# Side-chain replacements in a minibinder for V-type ATP synthase subunit F

The target is V-type ATP synthase subunit F: MIVLGNRDFATGMLLAGVKKSFVFENRENAVEVLREIPRDEFIIANASVINSVPELEQFSNVVSIPDEVEDFGKIDDLQHIIKSVVGIELEV

The starting minibinder is: SILEKMSAEELAKAAVLLVNLIEEEEDISEEIAKKIALLAARLGIILIEKEPKNFPKIVKKVAEDPELEKRREKIIEKLKKILEENN

All structures and changes in binding described here are computed predictions, not measurements.

## 1. I48R

Ile48, in the binder's second helix, packs against the target's Asp8. With arginine there, predicted binding is essentially unchanged, so isoleucine stays. Arg48 also touches Asp8, but forms no salt bridge despite the opposite charges.

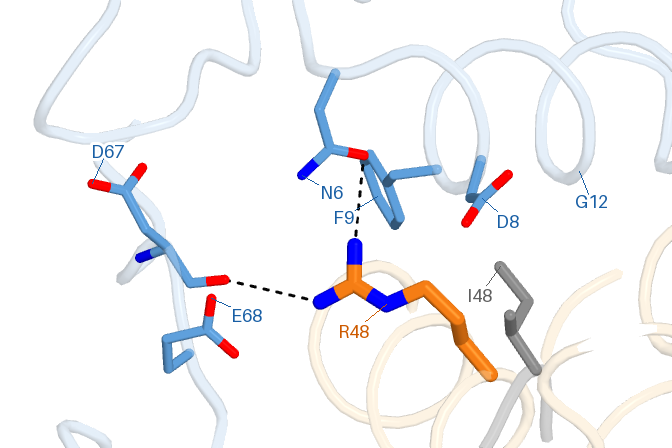
I48R near the target's Asp8 and Phe9, with the old side chain gray, the new one orange and target residues blue. In every panel, a dashed line is a polar contact in that particular model; a bond that most other predictions lack is treated as absent in the text.

## 2. I82L

In the binder's fourth helix, Ile82 only grazes the target's Ile81 and Ser84. Leucine makes no appreciable difference to the prediction and is dropped. It finds no lasting contact, suggesting that little depends on this position.

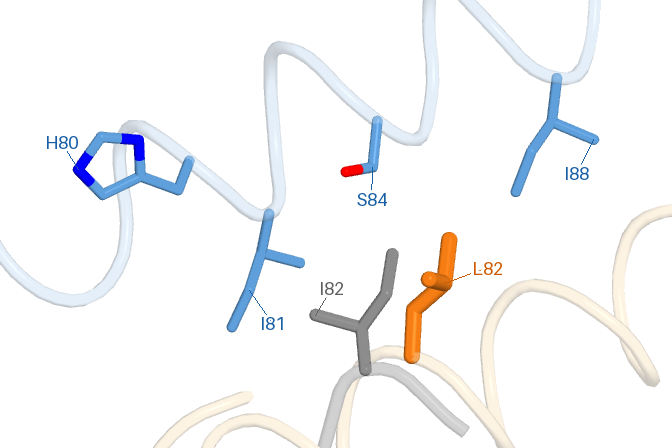
I82L beside the target's Ile81 and Ser84.

## 3. R42Y

Arg42, in the binder's second helix, lies against the target's Phe72 and Ile75. The tyrosine variant is predicted to bind much more tightly and becomes the best design so far. Tyr42 packs on the target's Pro66 and Ile75, and binder Leu38 picks up the target's Leu78. An aromatic ring probably suits this nonpolar patch better than a flexible, charged chain.

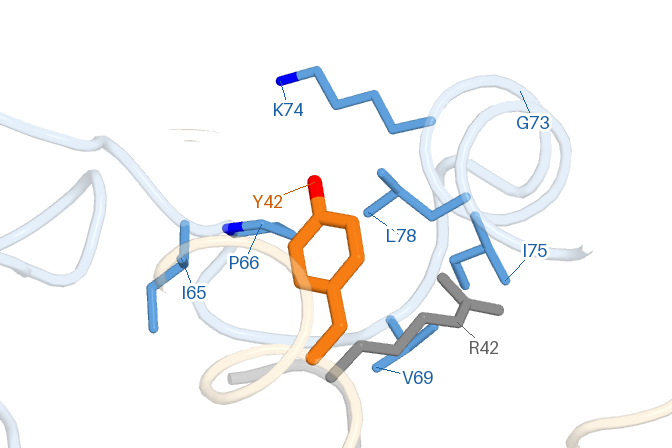
R42Y among the target's Pro66, Ile75 and Leu78.

## 4. L38D and L79M

The binder's Leu38 (second helix) touches the target's Val63 and Leu78, while its Leu79 (fourth helix) touches Val85 and Ile88. The pair of replacements brings a large predicted loss, with no reliable placement on the target. Burying aspartate among hydrophobic groups is the likelier cause, though the two effects cannot be separated.

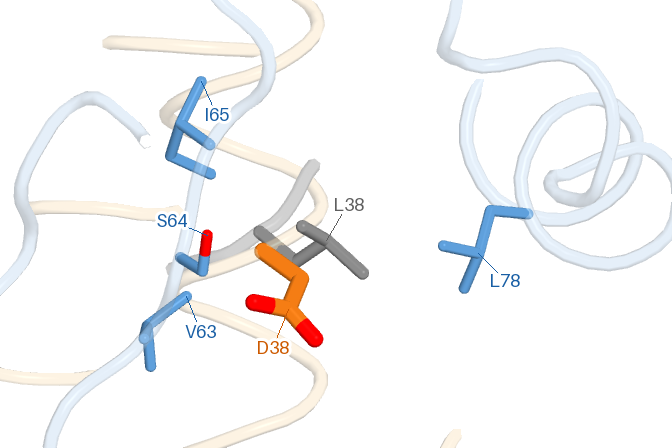
L38D near the target's Val63 and Leu78.

## 5. M6L

Met6, near the binder's N terminus, rests on the target's Val86. The leucine variant comes out level in the prediction and is not kept. Leu6 makes the same contact, so either hydrophobic side chain seems adequate.

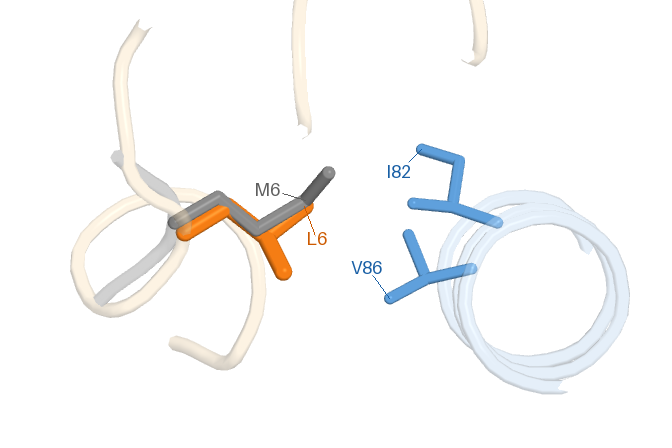
M6L beside the target's Ile82 and Val86.

## 6. A14F

Ala14, in the binder's first helix, just reaches the target's Val85. Predicted binding holds steady with phenylalanine, and alanine remains. The ring meets the target's Val85, Ile88 and Glu89, but binder Ile75 loses Ile88, so one contact may simply substitute for another.

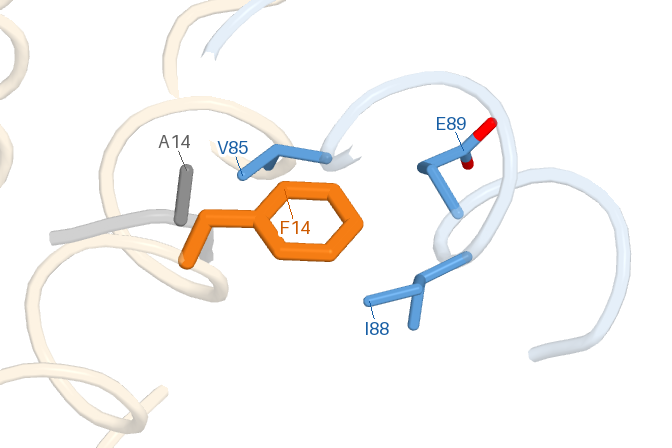
A14F facing the target's Val85, Ile88 and Glu89.

## 7. Y42R and L79I

The binder's Tyr42 packs on the target's Pro66 and Ile75, and its Leu79 on Val85 and Ile88. The modelled interface deteriorates sharply. Arg42 merely brushes the target's Val69, and Ile79 retains only Val85. Given variant 3, losing the tyrosine could be explanation enough, leaving the effect of L79I unknown.

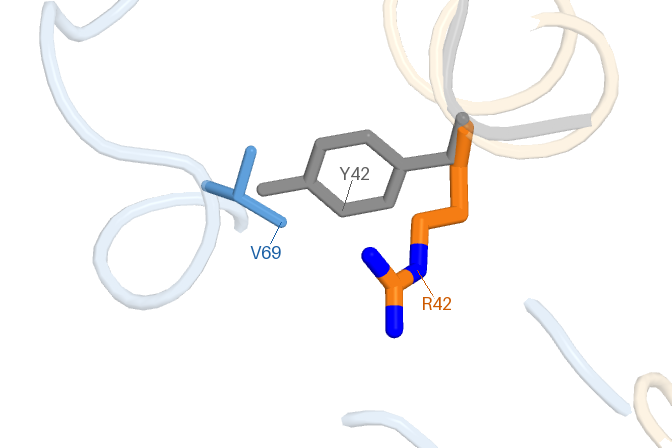
Y42R near the target's Val69, with the old binder laid onto the new pose.

## 8. E4Y and A37Q

Glu4, in the binder's opening loop, hardly reaches the target's Phe72, while Ala37 in the second helix packs on the target's Ile44. This variant falls far behind in the prediction and has no dependable bound arrangement. Glutamine may be too large and polar for the site of Ala37, but E4Y could also contribute.

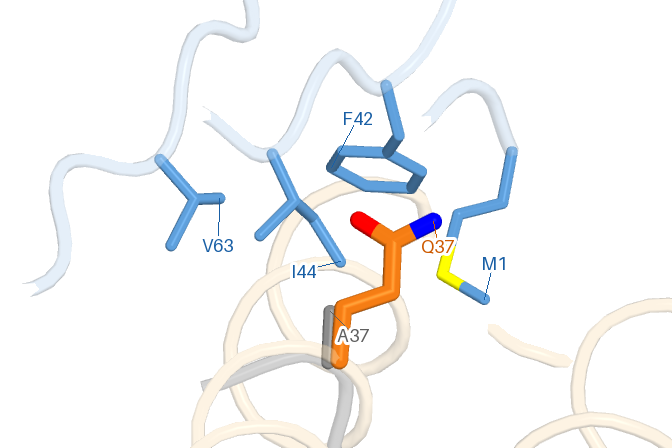
A37Q near the target's Phe42 and Ile44, laid onto the earlier design's pose.

## 9. I48F

Binder Ile48, next to the target's Asp8, now becomes phenylalanine. The variant is predicted to bind more weakly. Phe48 meets the target's Leu15 instead, and binder Ile46 and Glu49 lose their hold on the target's Val69. Since flexible arginine is tolerated here, the rigid ring may be displacing the helix.

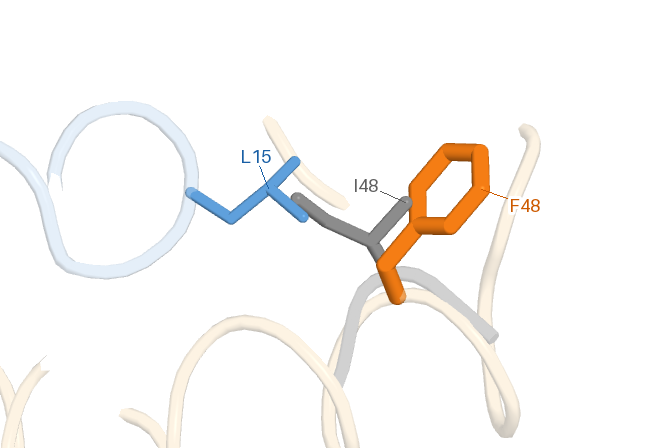
I48F near the target's Leu15, with the old binder laid onto the new pose.

## 10. F55E

Phe55, in the binder's third helix, lies against the target's Asp8 and Gly12. Glutamate causes a large predicted loss and leaves the binder's placement uncertain. It probably both uncovers the flat surface at Gly12 and repels Asp8.

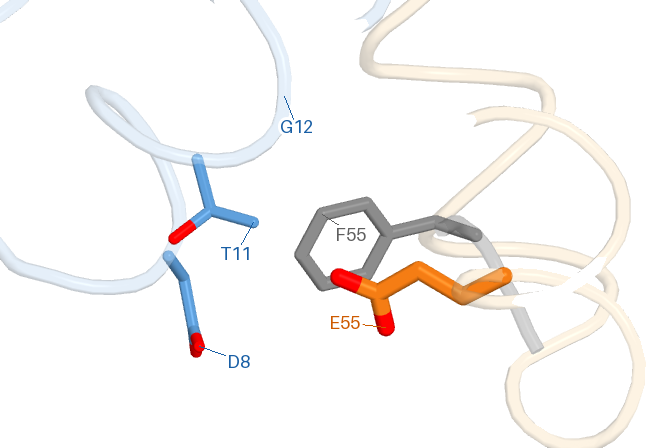
F55E near the target's Asp8 and Gly12, laid onto the earlier design's pose.

## 11. A41V and I45L

Ala41 and Ile45, a turn apart in the binder's second helix, both touch the target's Phe9 and Ile65. The variant comes out behind in the prediction. Both new side chains reach the target's Phe72, but Leu45 gives up Ile65 for Val69, and binder Glu49 loses its hydrogen bond to the target. Crowding is plausible, though either replacement could be responsible.

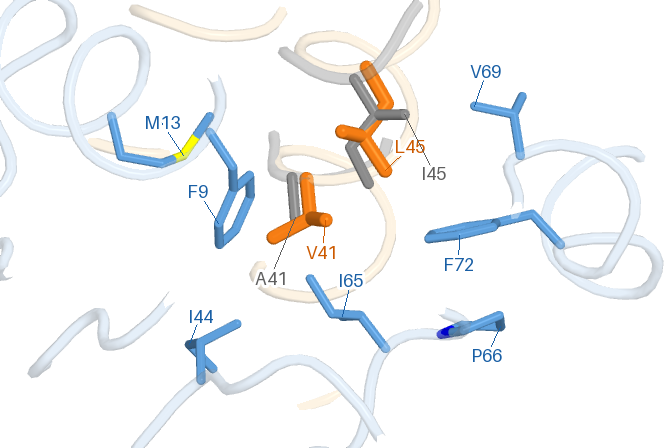
A41V and I45L among the target's Phe9, Ile65 and Phe72.

## 12. E49Q

Glu49, late in the binder's second helix, packs on the target's Val69 and hydrogen-bonds to its backbone. Glutamine yields a predicted gain and joins Tyr42 in the best design so far. Gln49 keeps both interactions and adds packing on the target's Glu68. A neutral amide likely sits more comfortably beside that acid than another negative charge does.

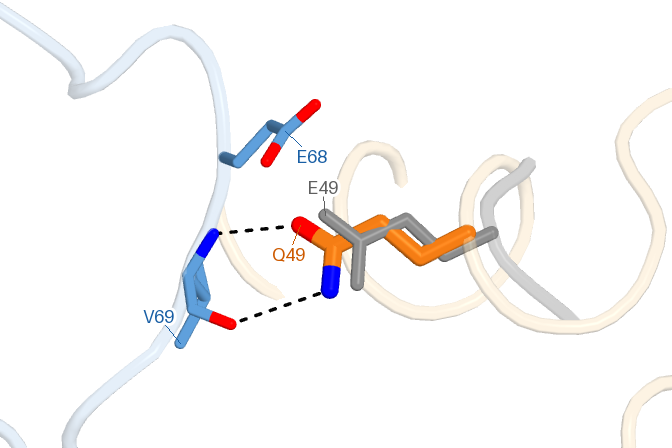
E49Q beside the target's Glu68 and Val69.

## 13. E23Q

In the binder's first helix, Glu23 touches the target's Val18 and Lys19, hydrogen-bonding to the Lys19 backbone. The prediction barely moves with glutamine, so glutamate stays. Gln23 adds a hydrogen bond to the backbone of the target's Gly17 but stops packing on Lys19, perhaps an even trade.

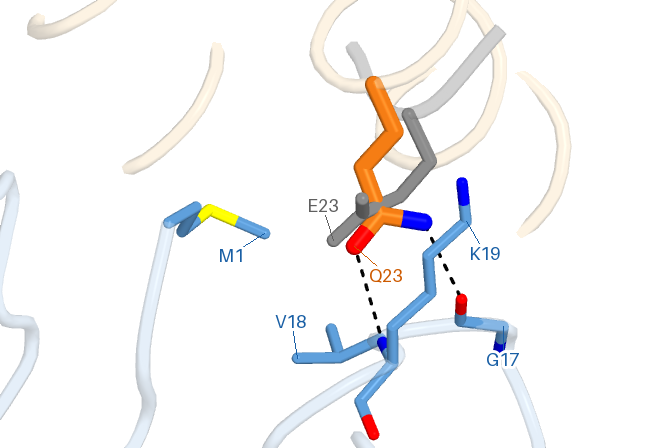
E23Q along the target's Gly17, Val18 and Lys19.

## 14. A41L

The methyl group of binder Ala41 sits against the target's Phe9 and Ile65. With leucine, the design is predicted to bind far more weakly, and no convincing complex emerges. The space is probably too tight for the larger side chain, however well its hydrophobicity matches.

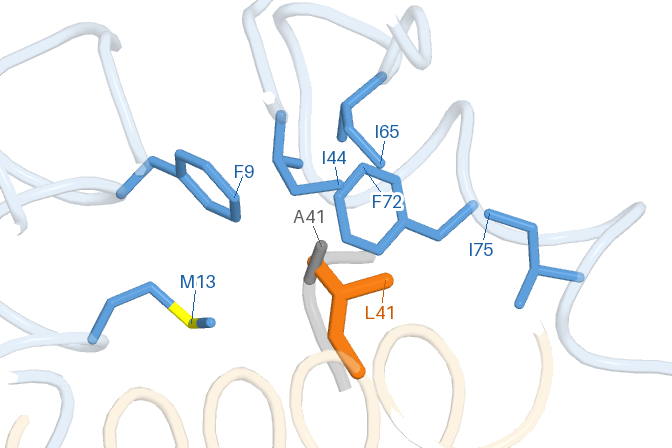
A41L among the target's Phe9, Ile44 and Ile65.

## 15. Q49E and F55L

Binder Gln49 engages the target's Glu68 and Val69, while binder Phe55 covers Asp8 and Gly12. Replacing both produces a large predicted loss, with no trustworthy pose. Earlier designs dock with Glu49, so losing the ring at position 55 probably adds to the cost, although F55L is not tested alone.

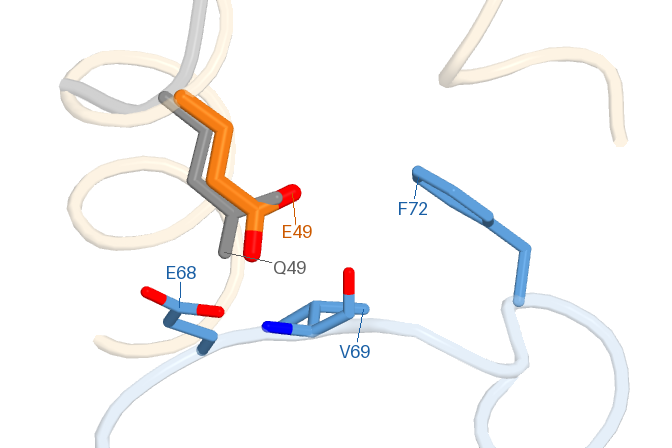
Q49E near the target's Glu68 and Val69, laid onto the earlier design's pose.

## 16. I45V and V59I

The binder's Ile45 touches the target's Phe9, Ile65, Glu68 and Val69, and its Val59, in the third helix, touches Leu15 and Ala16. The modelled interface improves, making this the best design so far. Val45 releases the target's Ile65, Ile59 additionally reaches Gly12, and binder Ala41 gains the target's Ile44. Trimming one side chain and extending the other may let the helices settle closer, but neither can be credited alone.

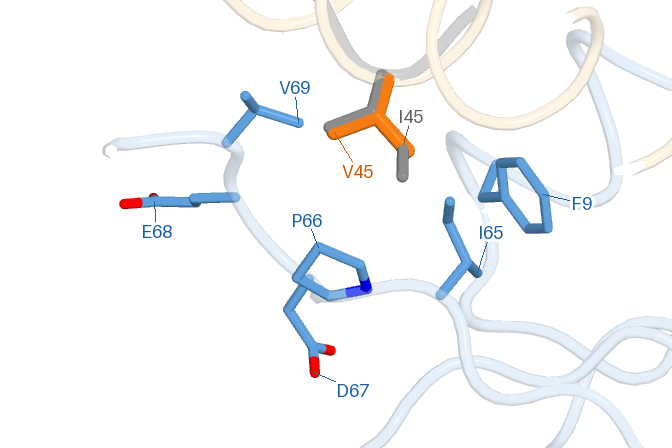
I45V beside the target's Phe9, Glu68 and Val69.

## 17. A41V

Binder Ala41 now nestles among the target's Phe9, Ile44 and Ile65. Valine puts the design far behind in the prediction. It keeps those contacts and adds the target's Phe72, while binder Leu3 and Glu4 lose Phe72. As in variants 11 and 14, extra bulk at position 41 seems to disturb the fit.

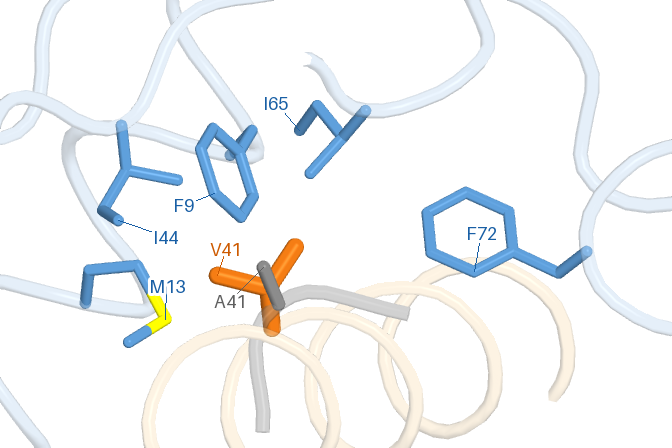
A41V among the target's Phe9, Ile44, Ile65 and Phe72.

## 18. Q49V

Binder Gln49 rests on the target's Glu68 and hydrogen-bonds to the Val69 backbone. The valine variant is predicted to bind more weakly. Val49 packs on Val69, but its side chain cannot form a hydrogen bond, which likely explains the loss.

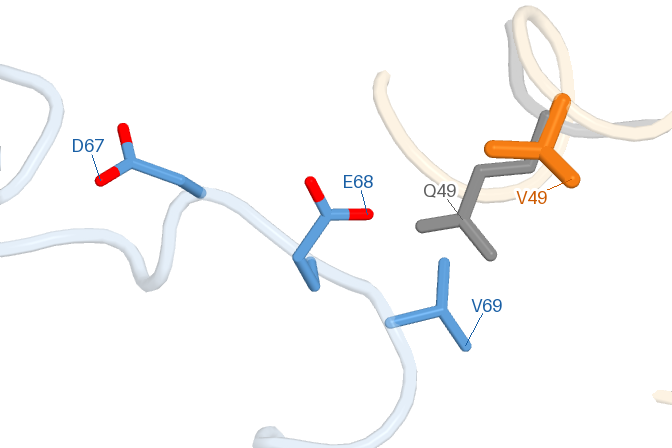
Q49V beside the target's Glu68 and Val69.

## 19. G44L

Gly44, in the binder's second helix, has no persistent contact with the target. Leucine leaves predicted binding about the same and is not adopted. Leu44 reaches the target's Gly12 and Met13, but binder Ala41 loses Ile44 and binder Ile48 loses Phe9, possibly cancelling the benefit.

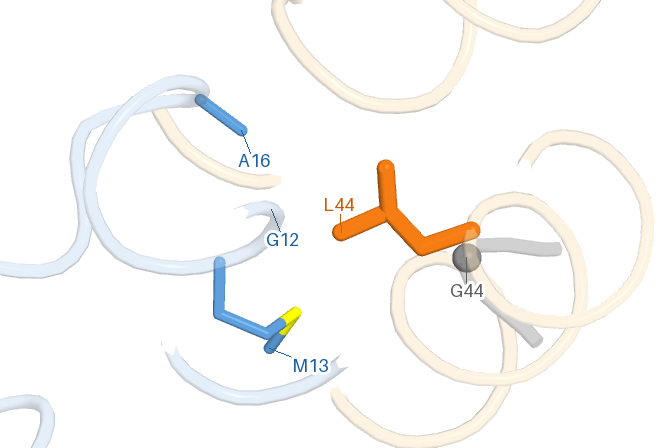
G44L facing the target's Gly12 and Met13.

## What this target wants from a binder

The best design overall is variant 16, which carries R42Y, I45V, E49Q and V59I and is predicted to bind much more tightly than the start.

Its sequence is: SILEKMSAEELAKAAVLLVNLIEEEEDISEEIAKKIALLAAYLGVILIQKEPKNFPKIIKKVAEDPELEKRREKIIEKLKKILEENN

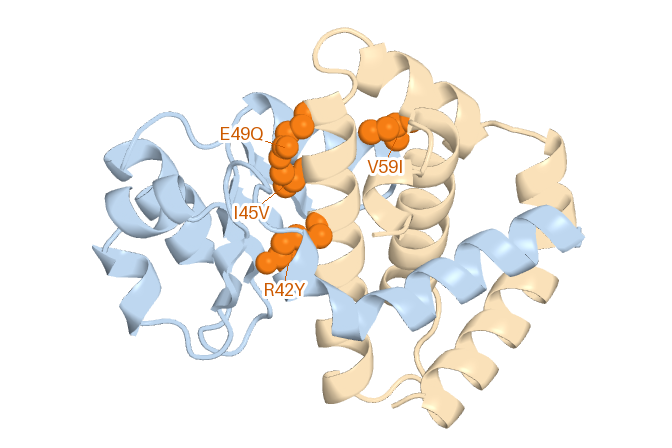
The final complex, with the target pale blue, the binder pale orange and side chains that differ from the start as orange spheres.

The predictions favor a closely fitted, mostly hydrophobic second helix. It needs a small alanine at position 41, against the target's Phe9, Ile44 and Ile65, and does well with tyrosine at 42, against Pro66 and Ile75. At 49, glutamine is preferred, offering a hydrogen bond to the target's Val69 backbone without a negative charge beside Glu68.

In the binder's third helix, the predictions favor keeping Phe55 over the target's Gly12. Binder Val45 and Ile59 are supported as a pair. Paired replacements also suggest, less firmly, keeping Ala37 small and Leu38 hydrophobic. The binder's fourth helix adds nonpolar packing along the target's Ile81, Val85 and Ile88, though no replacement tried there brings a predicted gain.

The changes to avoid, according to the predictions, are added bulk at binder position 41, arginine at 42, phenylalanine at 48, valine at 49 and glutamate at 55. Large side chains at 14 and 44 make new contacts without improving predicted binding, so an added contact is best judged together with what it displaces.